Side-chain swaps in a minibinder against a Pseudoalteromonas GRAM domain-containing protein

The site on this GRAM domain-containing protein from Pseudoalteromonas poses a mixed chemical problem. Its strands and loops are rich in leucine, alanine and glycine, so a binder meets greasy side chains interspersed with polar backbone, along with a charged arginine.

The target sequence is: MTDMATISSMATVQCGVARADGRLWATVDTLHFTPFNTLLGLGPYQIDVADVIKVEQCLGKGAGLLPLTTQAIQITLKSNQTFKFILSEPESWVRWFNSISC

The starting binder, a helical design of 82 residues, is: NDTFTPDDNATGIIDFLRFFRKNGGNRKTVDMIKKLIDETNLQQAKDFLDMMIFMKKNFPKLMSPLILEILRYSYKRYKALQ

Modelled complex:
């Protein structure tokens, strides 16, 4: 059992009006998004966990503003950059971040 | 090359048209979308406006009078935030 506190979800990243399906997964120090289709130009992303200040549940939106689902997270960085991910278990990601930020 | 970033407006257009149709594609739908546009910040307003302009330019047959009204409203929102 490789118990690195790894969490992984199928996820859809949102950036502006665009969305891309992929996988969101984390190691102890890095948050990764790996797109399934690299032709869309969203990702891959590698985010230093030390740069993350907040992970919170949010609305998943189409075209950047149209409500699609309540099952999403927003990740806020120190730079005030944000990433939004539509995924099935947002509370797991919130708990993950809370567990590592202590 | 900042007019269409991220480079895939297609997913946004598909999401917009699906939302528009799902909600009836009528005046009530337009009014709902206008309220959502009213809540945008500058970057969101710019991104949405750029997508709507891209749709008008590349898919003019999709631009019904109601959808054109949404484009004009998004332009008004963007200008107000500058």

All structures and outcomes here come from a structural model, so they are plausible predictions that no measurement has checked. Each variant makes one swap in the working design, the best binder so far, and is compared with it.

D47I replaces the binder's Asp47, in helix 3, which only grazes target Gly16 and Val17. Introducing it sharply lowers predicted affinity, and Asp47 stays. The variant cannot be placed reliably on the target, and the aspartate's faint contacts do not explain so large a loss.

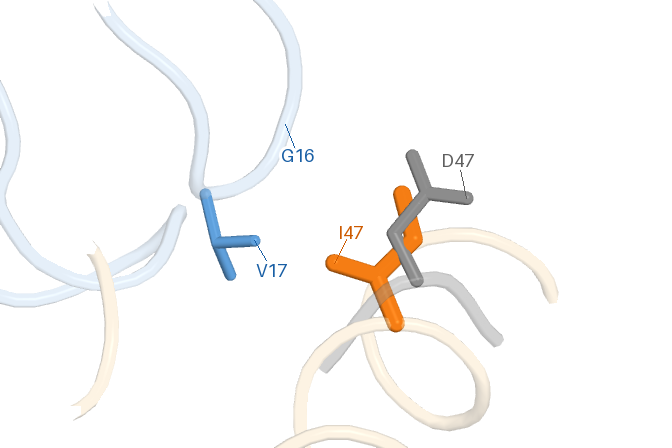
D47I is shown beside target Gly16 and Val17, with the old side chain gray, the new one orange and target residues blue. These views use one predicted model apiece and draw its polar contacts as dashes; the text counts only contacts that most of the models share.

D7E lengthens Asp7 in binder helix 1, which has no lasting contact with the target. Relative to the working design, predicted binding improves, and the swap is carried forward. Glu7 brushes target Leu39 and Leu40, while binder Phe4 gains packing against target Cys15 and Gly16, and binder Asp8 against target Ala18. Glutamate suits a helix better than aspartate and may help seat this whole stretch.

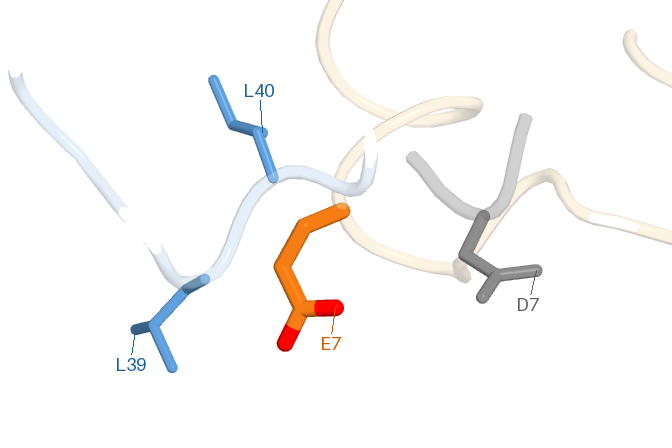
D7E is shown near target Leu39 and Leu40, with the old binder laid onto the new pose.

M51V shortens Met51 in binder helix 3, which rests against target Val17 and Ala63. Modelled binding under this swap is severely impaired, so Met51 remains. Valine keeps the Val17 contact but misses Ala63. Binder Asp15 picks up target Leu68, but binder Asp8 and Thr11 lose their hydrogen bonds to the target backbone, and Thr11 leaves target Leu40. Methionine's reach probably lets it span two segments of the site and steady the pose.

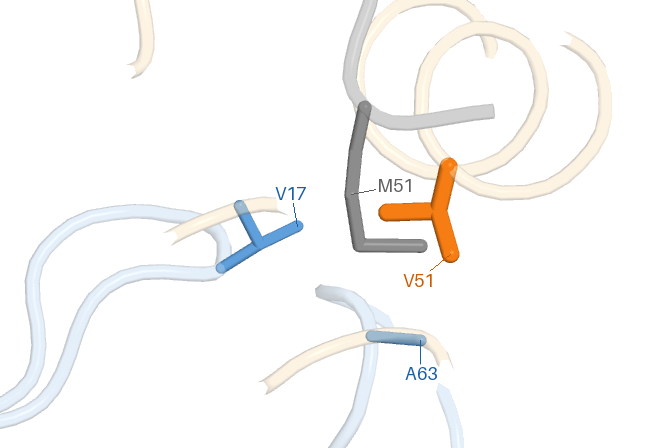
M51V is shown with target Val17 and Ala63.

D15P alters Asp15 in binder helix 1, which forms a salt bridge with target Arg19 and lies against Gly62. The swap makes for a far worse predicted binder and is dropped. No dependable bound arrangement emerges. Proline both removes the charge and tends to break a helix, and either could be responsible.

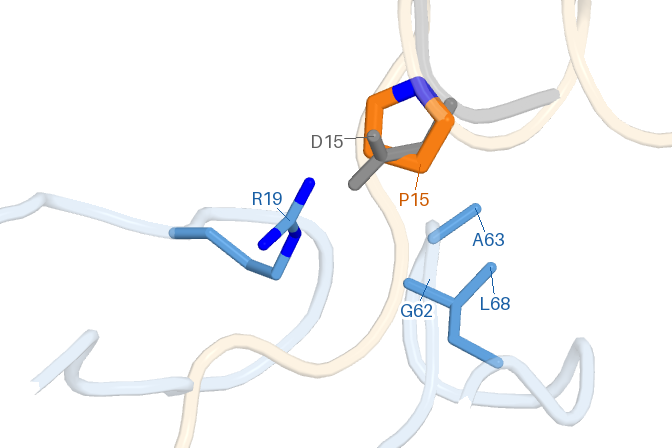
The D15P variant is laid onto the earlier design's pose beside target Arg19, Gly62, Ala63 and Leu68.

Q44E puts a charge on Gln44 in binder helix 3, which just reaches target Gly64. This variant's computed binding is on par with that of the working design, which keeps Gln44. Glutamate makes the same glancing contact, suggesting that acid and amide serve equally at this edge.

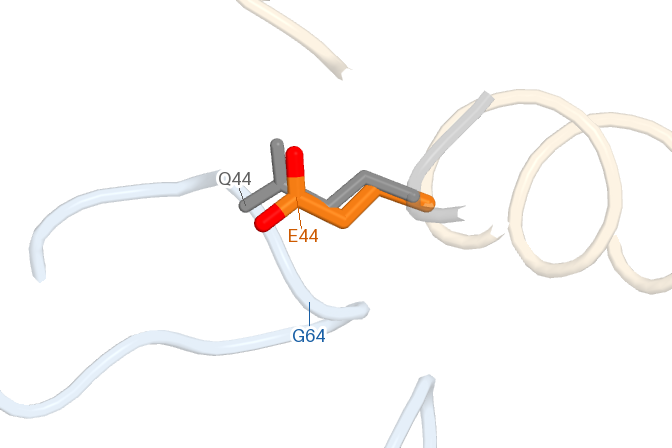
Q44E is shown next to target Gly64.

F16W enlarges Phe16 in binder helix 1, which presses on target Leu66. Introducing it greatly lowers expected affinity, and Phe16 is retained. The model finds no convincing placement for the variant. Both rings are aromatic, so the likely difficulty is that the larger indole does not fit the available space.

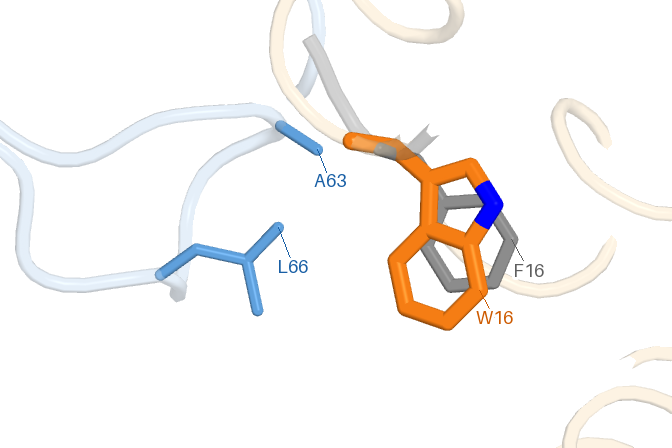
F16W is shown with target Ala63 and Leu66.

D47N turns binder Asp47, with its light touch on target Gly16 and Val17, into an amide of similar size. Predicted binding deteriorates badly, and the swap is set aside. Asn47 touches the same residues, while binder Asp15 packs against target Arg19 and binder Arg18 comes close to that same positive charge. Repulsion between the arginines may contribute. Since isoleucine also fares poorly, the carboxylate itself seems to matter, for reasons its direct contacts do not reveal.

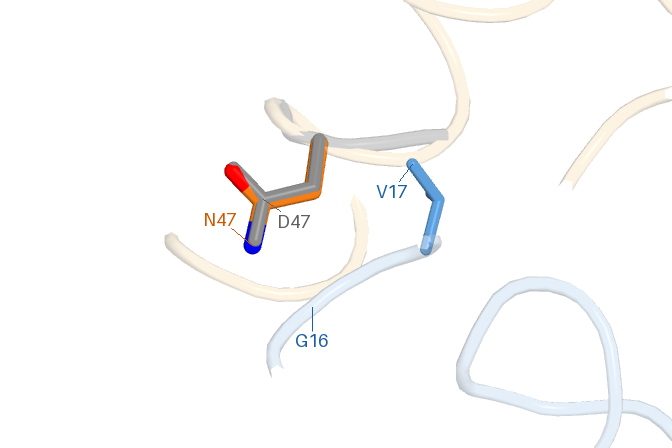
D47N is shown beside target Gly16 and Val17.

D2R reverses the charge of Asp2, in the binder's opening loop, which makes no consistent target contact. Binding under this swap is predicted to improve, and Arg2 joins Glu7 in the working design. The arginine lies against target Cys15. The benefit could come from its longer reach or from the change in charge.

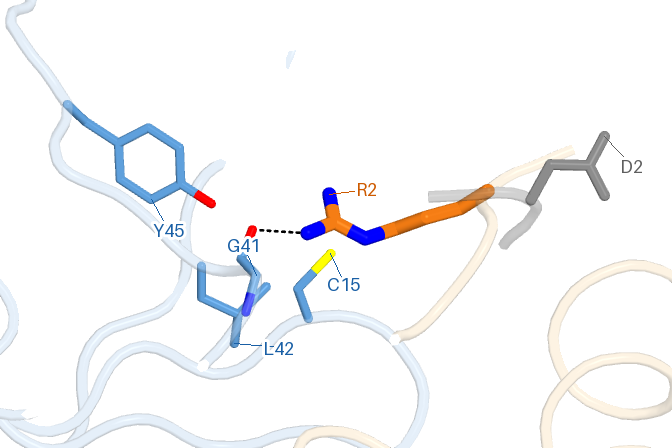
D2R is shown with target Cys15, Gly41, Leu42 and Tyr45.

E7V replaces Glu7 in binder helix 1, which skims target Leu39 and Leu40. In the model this makes for a worse binder, so Glu7 stays. Valine grazes only Leu40. Binder Thr11 gains packing on target Arg19 and binder Gly12 a backbone hydrogen bond with target Val17, but binder Asp8 loses its bond to target Gly41. Glutamate's advantage over both valine and aspartate fits a preference for a good helix former.

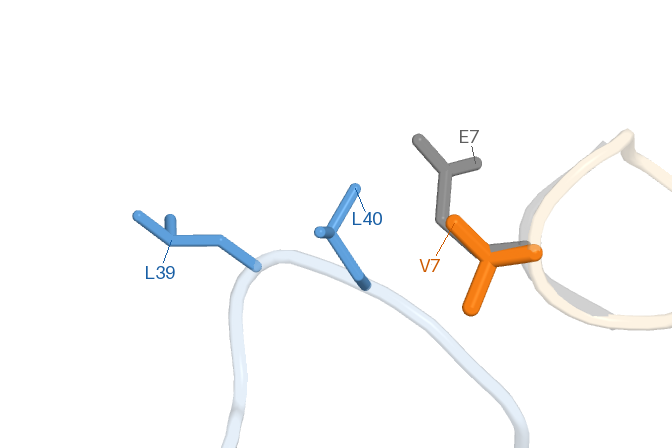
E7V is shown near target Leu39 and Leu40.

T5S removes a methyl group from Thr5, a binder loop residue in faint contact with target Leu39 and Gly41. The variant's predicted binding is about level with the working design's, and Thr5 is kept. Serine has no persistent target contact, though binder Gly12 gains its backbone bond with target Val17. The methyl appears to contribute little.

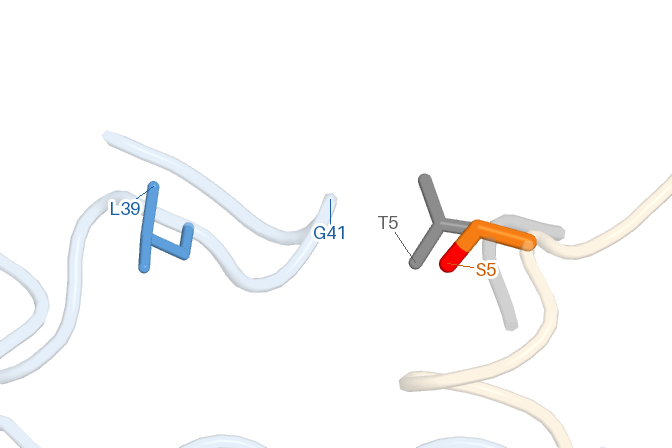
T5S is shown with target Leu39 and Gly41.

F4R replaces Phe4, a binder loop residue lying across target Cys15, Gly16, Val17 and Ala18. Introducing arginine lowers predicted affinity, and the swap is not adopted. Arg4 holds only Val17. Binder Arg2 gains contact with target Gly41 and Leu42, but binder Asp8 and Thr11 lose their bonds to the target backbone. A flat, nonpolar ring probably covers this run of small residues better than a flexible, charged chain.

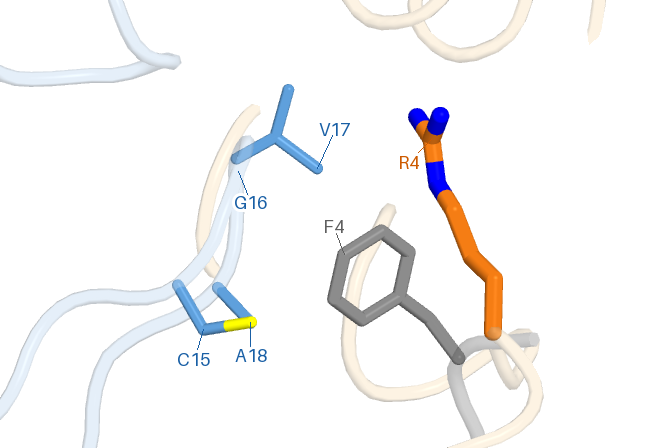
F4R is shown against target Cys15, Gly16, Val17 and Ala18.

D15T puts a neutral side chain in place of binder Asp15, the helix 1 partner of target Arg19 and Gly62. Computed binding deteriorates steeply, so Asp15 remains. Threonine still meets Gly62 but forms no salt bridge, and binder Phe4 slips off target Gly16. Together with the proline result, this points to the charge pair as important, although both replacements may also strain the helix.

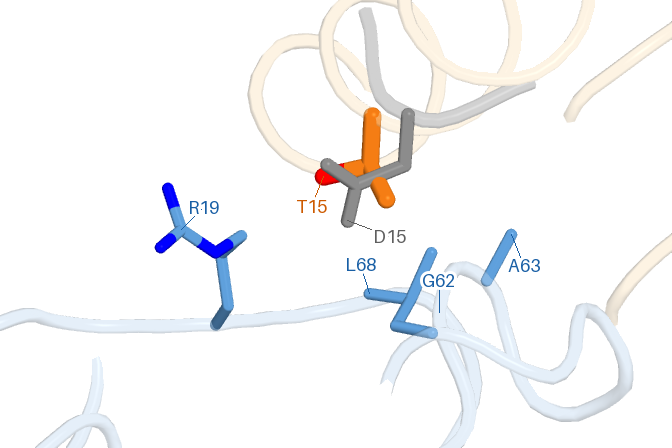
D15T is shown with target Arg19, Gly62, Ala63 and Leu68.

L36Y replaces Leu36 in binder helix 2, which sits against target Leu66 and Pro67. Predicted binding is essentially preserved, and the working design keeps leucine. Tyrosine contacts only Pro67, which binder Phe19 gives up, while binder Ile33 takes up target Leu66. This hydrophobic patch seems able to redistribute its packing at little cost.

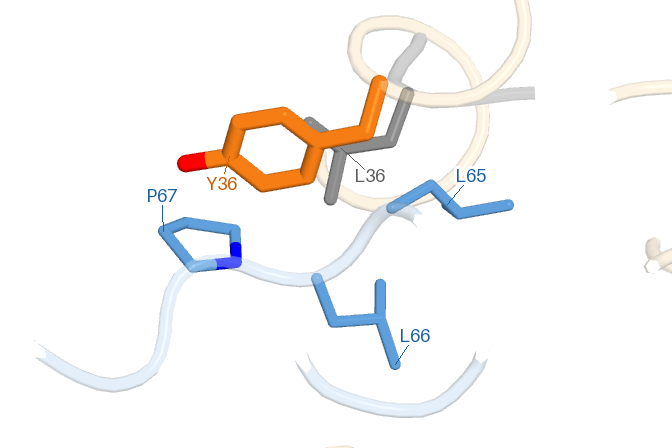
L36Y is shown beside target Leu65, Leu66 and Pro67.

D8I replaces Asp8 in binder helix 1, which rests on target Ala18 and hydrogen-bonds to the backbone of Gly41. Against this target, the swap makes for a worse predicted binder and is left out. Isoleucine contacts target Ala18 and Leu40 but cannot make the bond, and binder Phe4 loses target Cys15, Gly16 and Ala18. The added nonpolar contact apparently does not repay those losses.

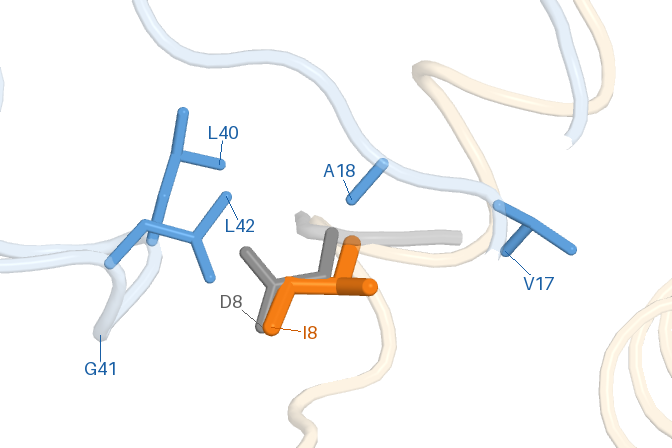
D8I is shown among target Val17, Ala18, Leu40, Gly41 and Leu42.

R2M removes the charge of binder Arg2, the loop residue that leans on target Cys15. This variant is expected to bind about as well as the working design, which retains Arg2. Methionine keeps Cys15 and adds target Leu42. A positive charge therefore seems unnecessary, and the advantage over aspartate more likely reflects length or removal of the acid.

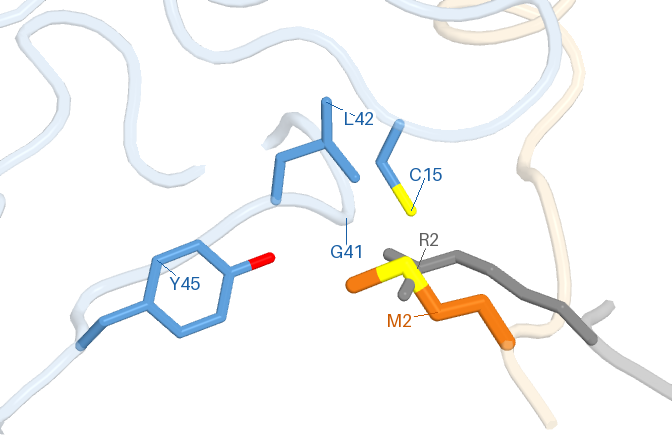
R2M is shown with target Cys15, Gly41, Leu42 and Tyr45.

D8V puts a small nonpolar residue in place of binder Asp8, which engages target Ala18 and the Gly41 backbone. Introducing it lowers modelled affinity, and the working design is unchanged. Valine lies against target Ala18 and Leu40 without a hydrogen bond, and binder Phe4 loses target Gly16 and Ala18. Like isoleucine, it branches at the beta carbon, next to the backbone, which may disturb the seating of that ring.

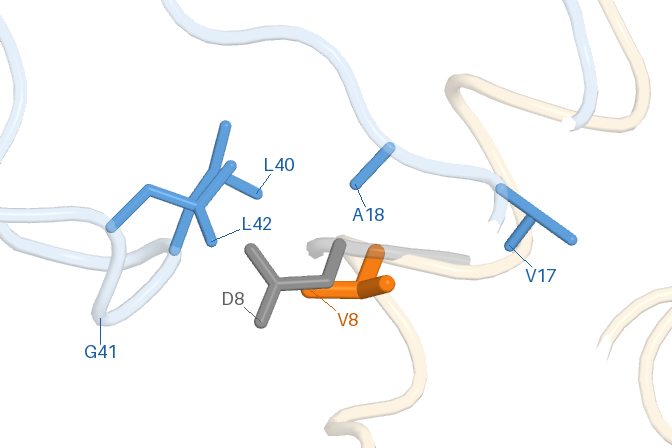
D8V is shown among target Val17, Ala18, Leu40, Gly41 and Leu42.

D8Q exchanges binder Asp8, with the same target contacts at Ala18 and Gly41, for a longer, neutral amide. Predicted binding under this swap is improved, and Gln8 is carried forward. It keeps Ala18 and hydrogen-bonds to the backbone of target Leu40 instead. Glutamine probably combines a good helical fit with the reach to meet that backbone. Binder Gly12 also regains its bond with target Val17, but E7V and T5S show that bond without any overall gain.

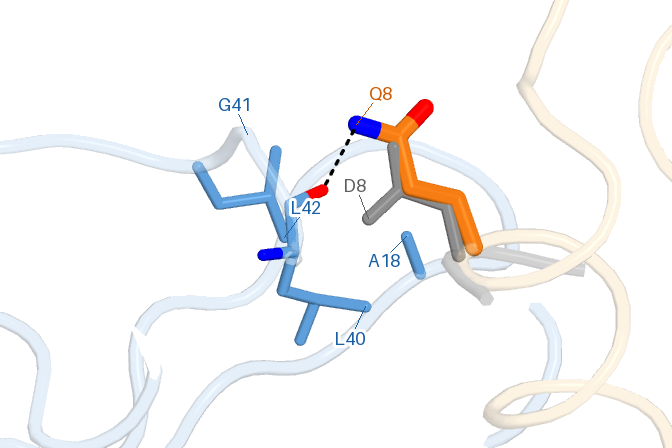
D8Q is shown with target Ala18, Leu40, Gly41 and Leu42.

Q8T shortens binder Gln8, which touches target Ala18 and bonds to the Leu40 backbone. The swap makes for a much worse binder in the model, so Gln8 stays. Threonine packs against both residues but makes no hydrogen bond, binder Phe4 loses target Gly16 and Ala18, and binder Gly12 loses its bond with target Val17. The resemblance to valine and isoleucine suggests that polarity is not enough when the side chain is short and beta-branched.

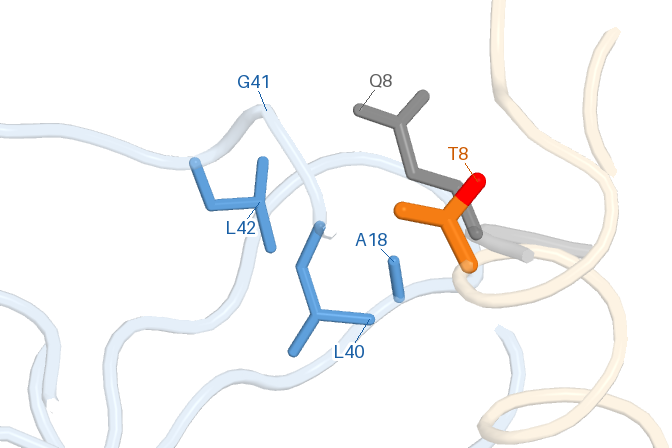
Q8T is shown with target Ala18, Leu40, Gly41 and Leu42.

The best design overall carries D2R, D7E and D8Q. It is predicted to bind far better than the start, and its interface is modelled with confidence.

Its sequence is: NRTFTPEQNATGIIDFLRFFRKNGGNRKTVDMIKKLIDETNLQQAKDFLDMMIFMKKNFPKLMSPLILEILRYSYKRYKALQ

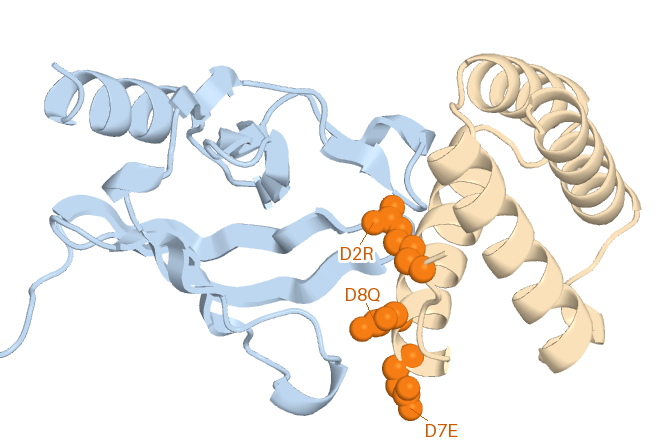
The whole final complex is shown with the target pale blue, the binder pale orange and the side chains that differ from the start as orange spheres.

The predictions favor a binder that meets this target's backbone and charge with polar groups along helix 1. Binder Gln8, Thr11 and Gly12 bond to the backbone of target Leu40, Arg19 and Val17 respectively, and binder Asp15 pairs with the Arg19 side chain. Nearby, they favor glutamate at binder position 7 and a long side chain, charged or neutral, at position 2. Binder Asp47 is worth keeping despite its faint contacts.

For the nonpolar surface, they favor binder Phe4 across target Cys15 to Ala18, binder Met51 spanning target Val17 and Ala63, and binder Phe16 on target Leu66. Binder Phe19, Thr40 and Phe48 also cover the target's Ala63 to Pro67 stretch, though no variant tests them. Serine at binder position 5, tyrosine at 36 and glutamate at 44 are tolerated. The changes the predictions advise against are arginine at 4, valine at 7 or 51, beta-branched residues at 8, tryptophan at 16, and loss of the acid at 15 or 47.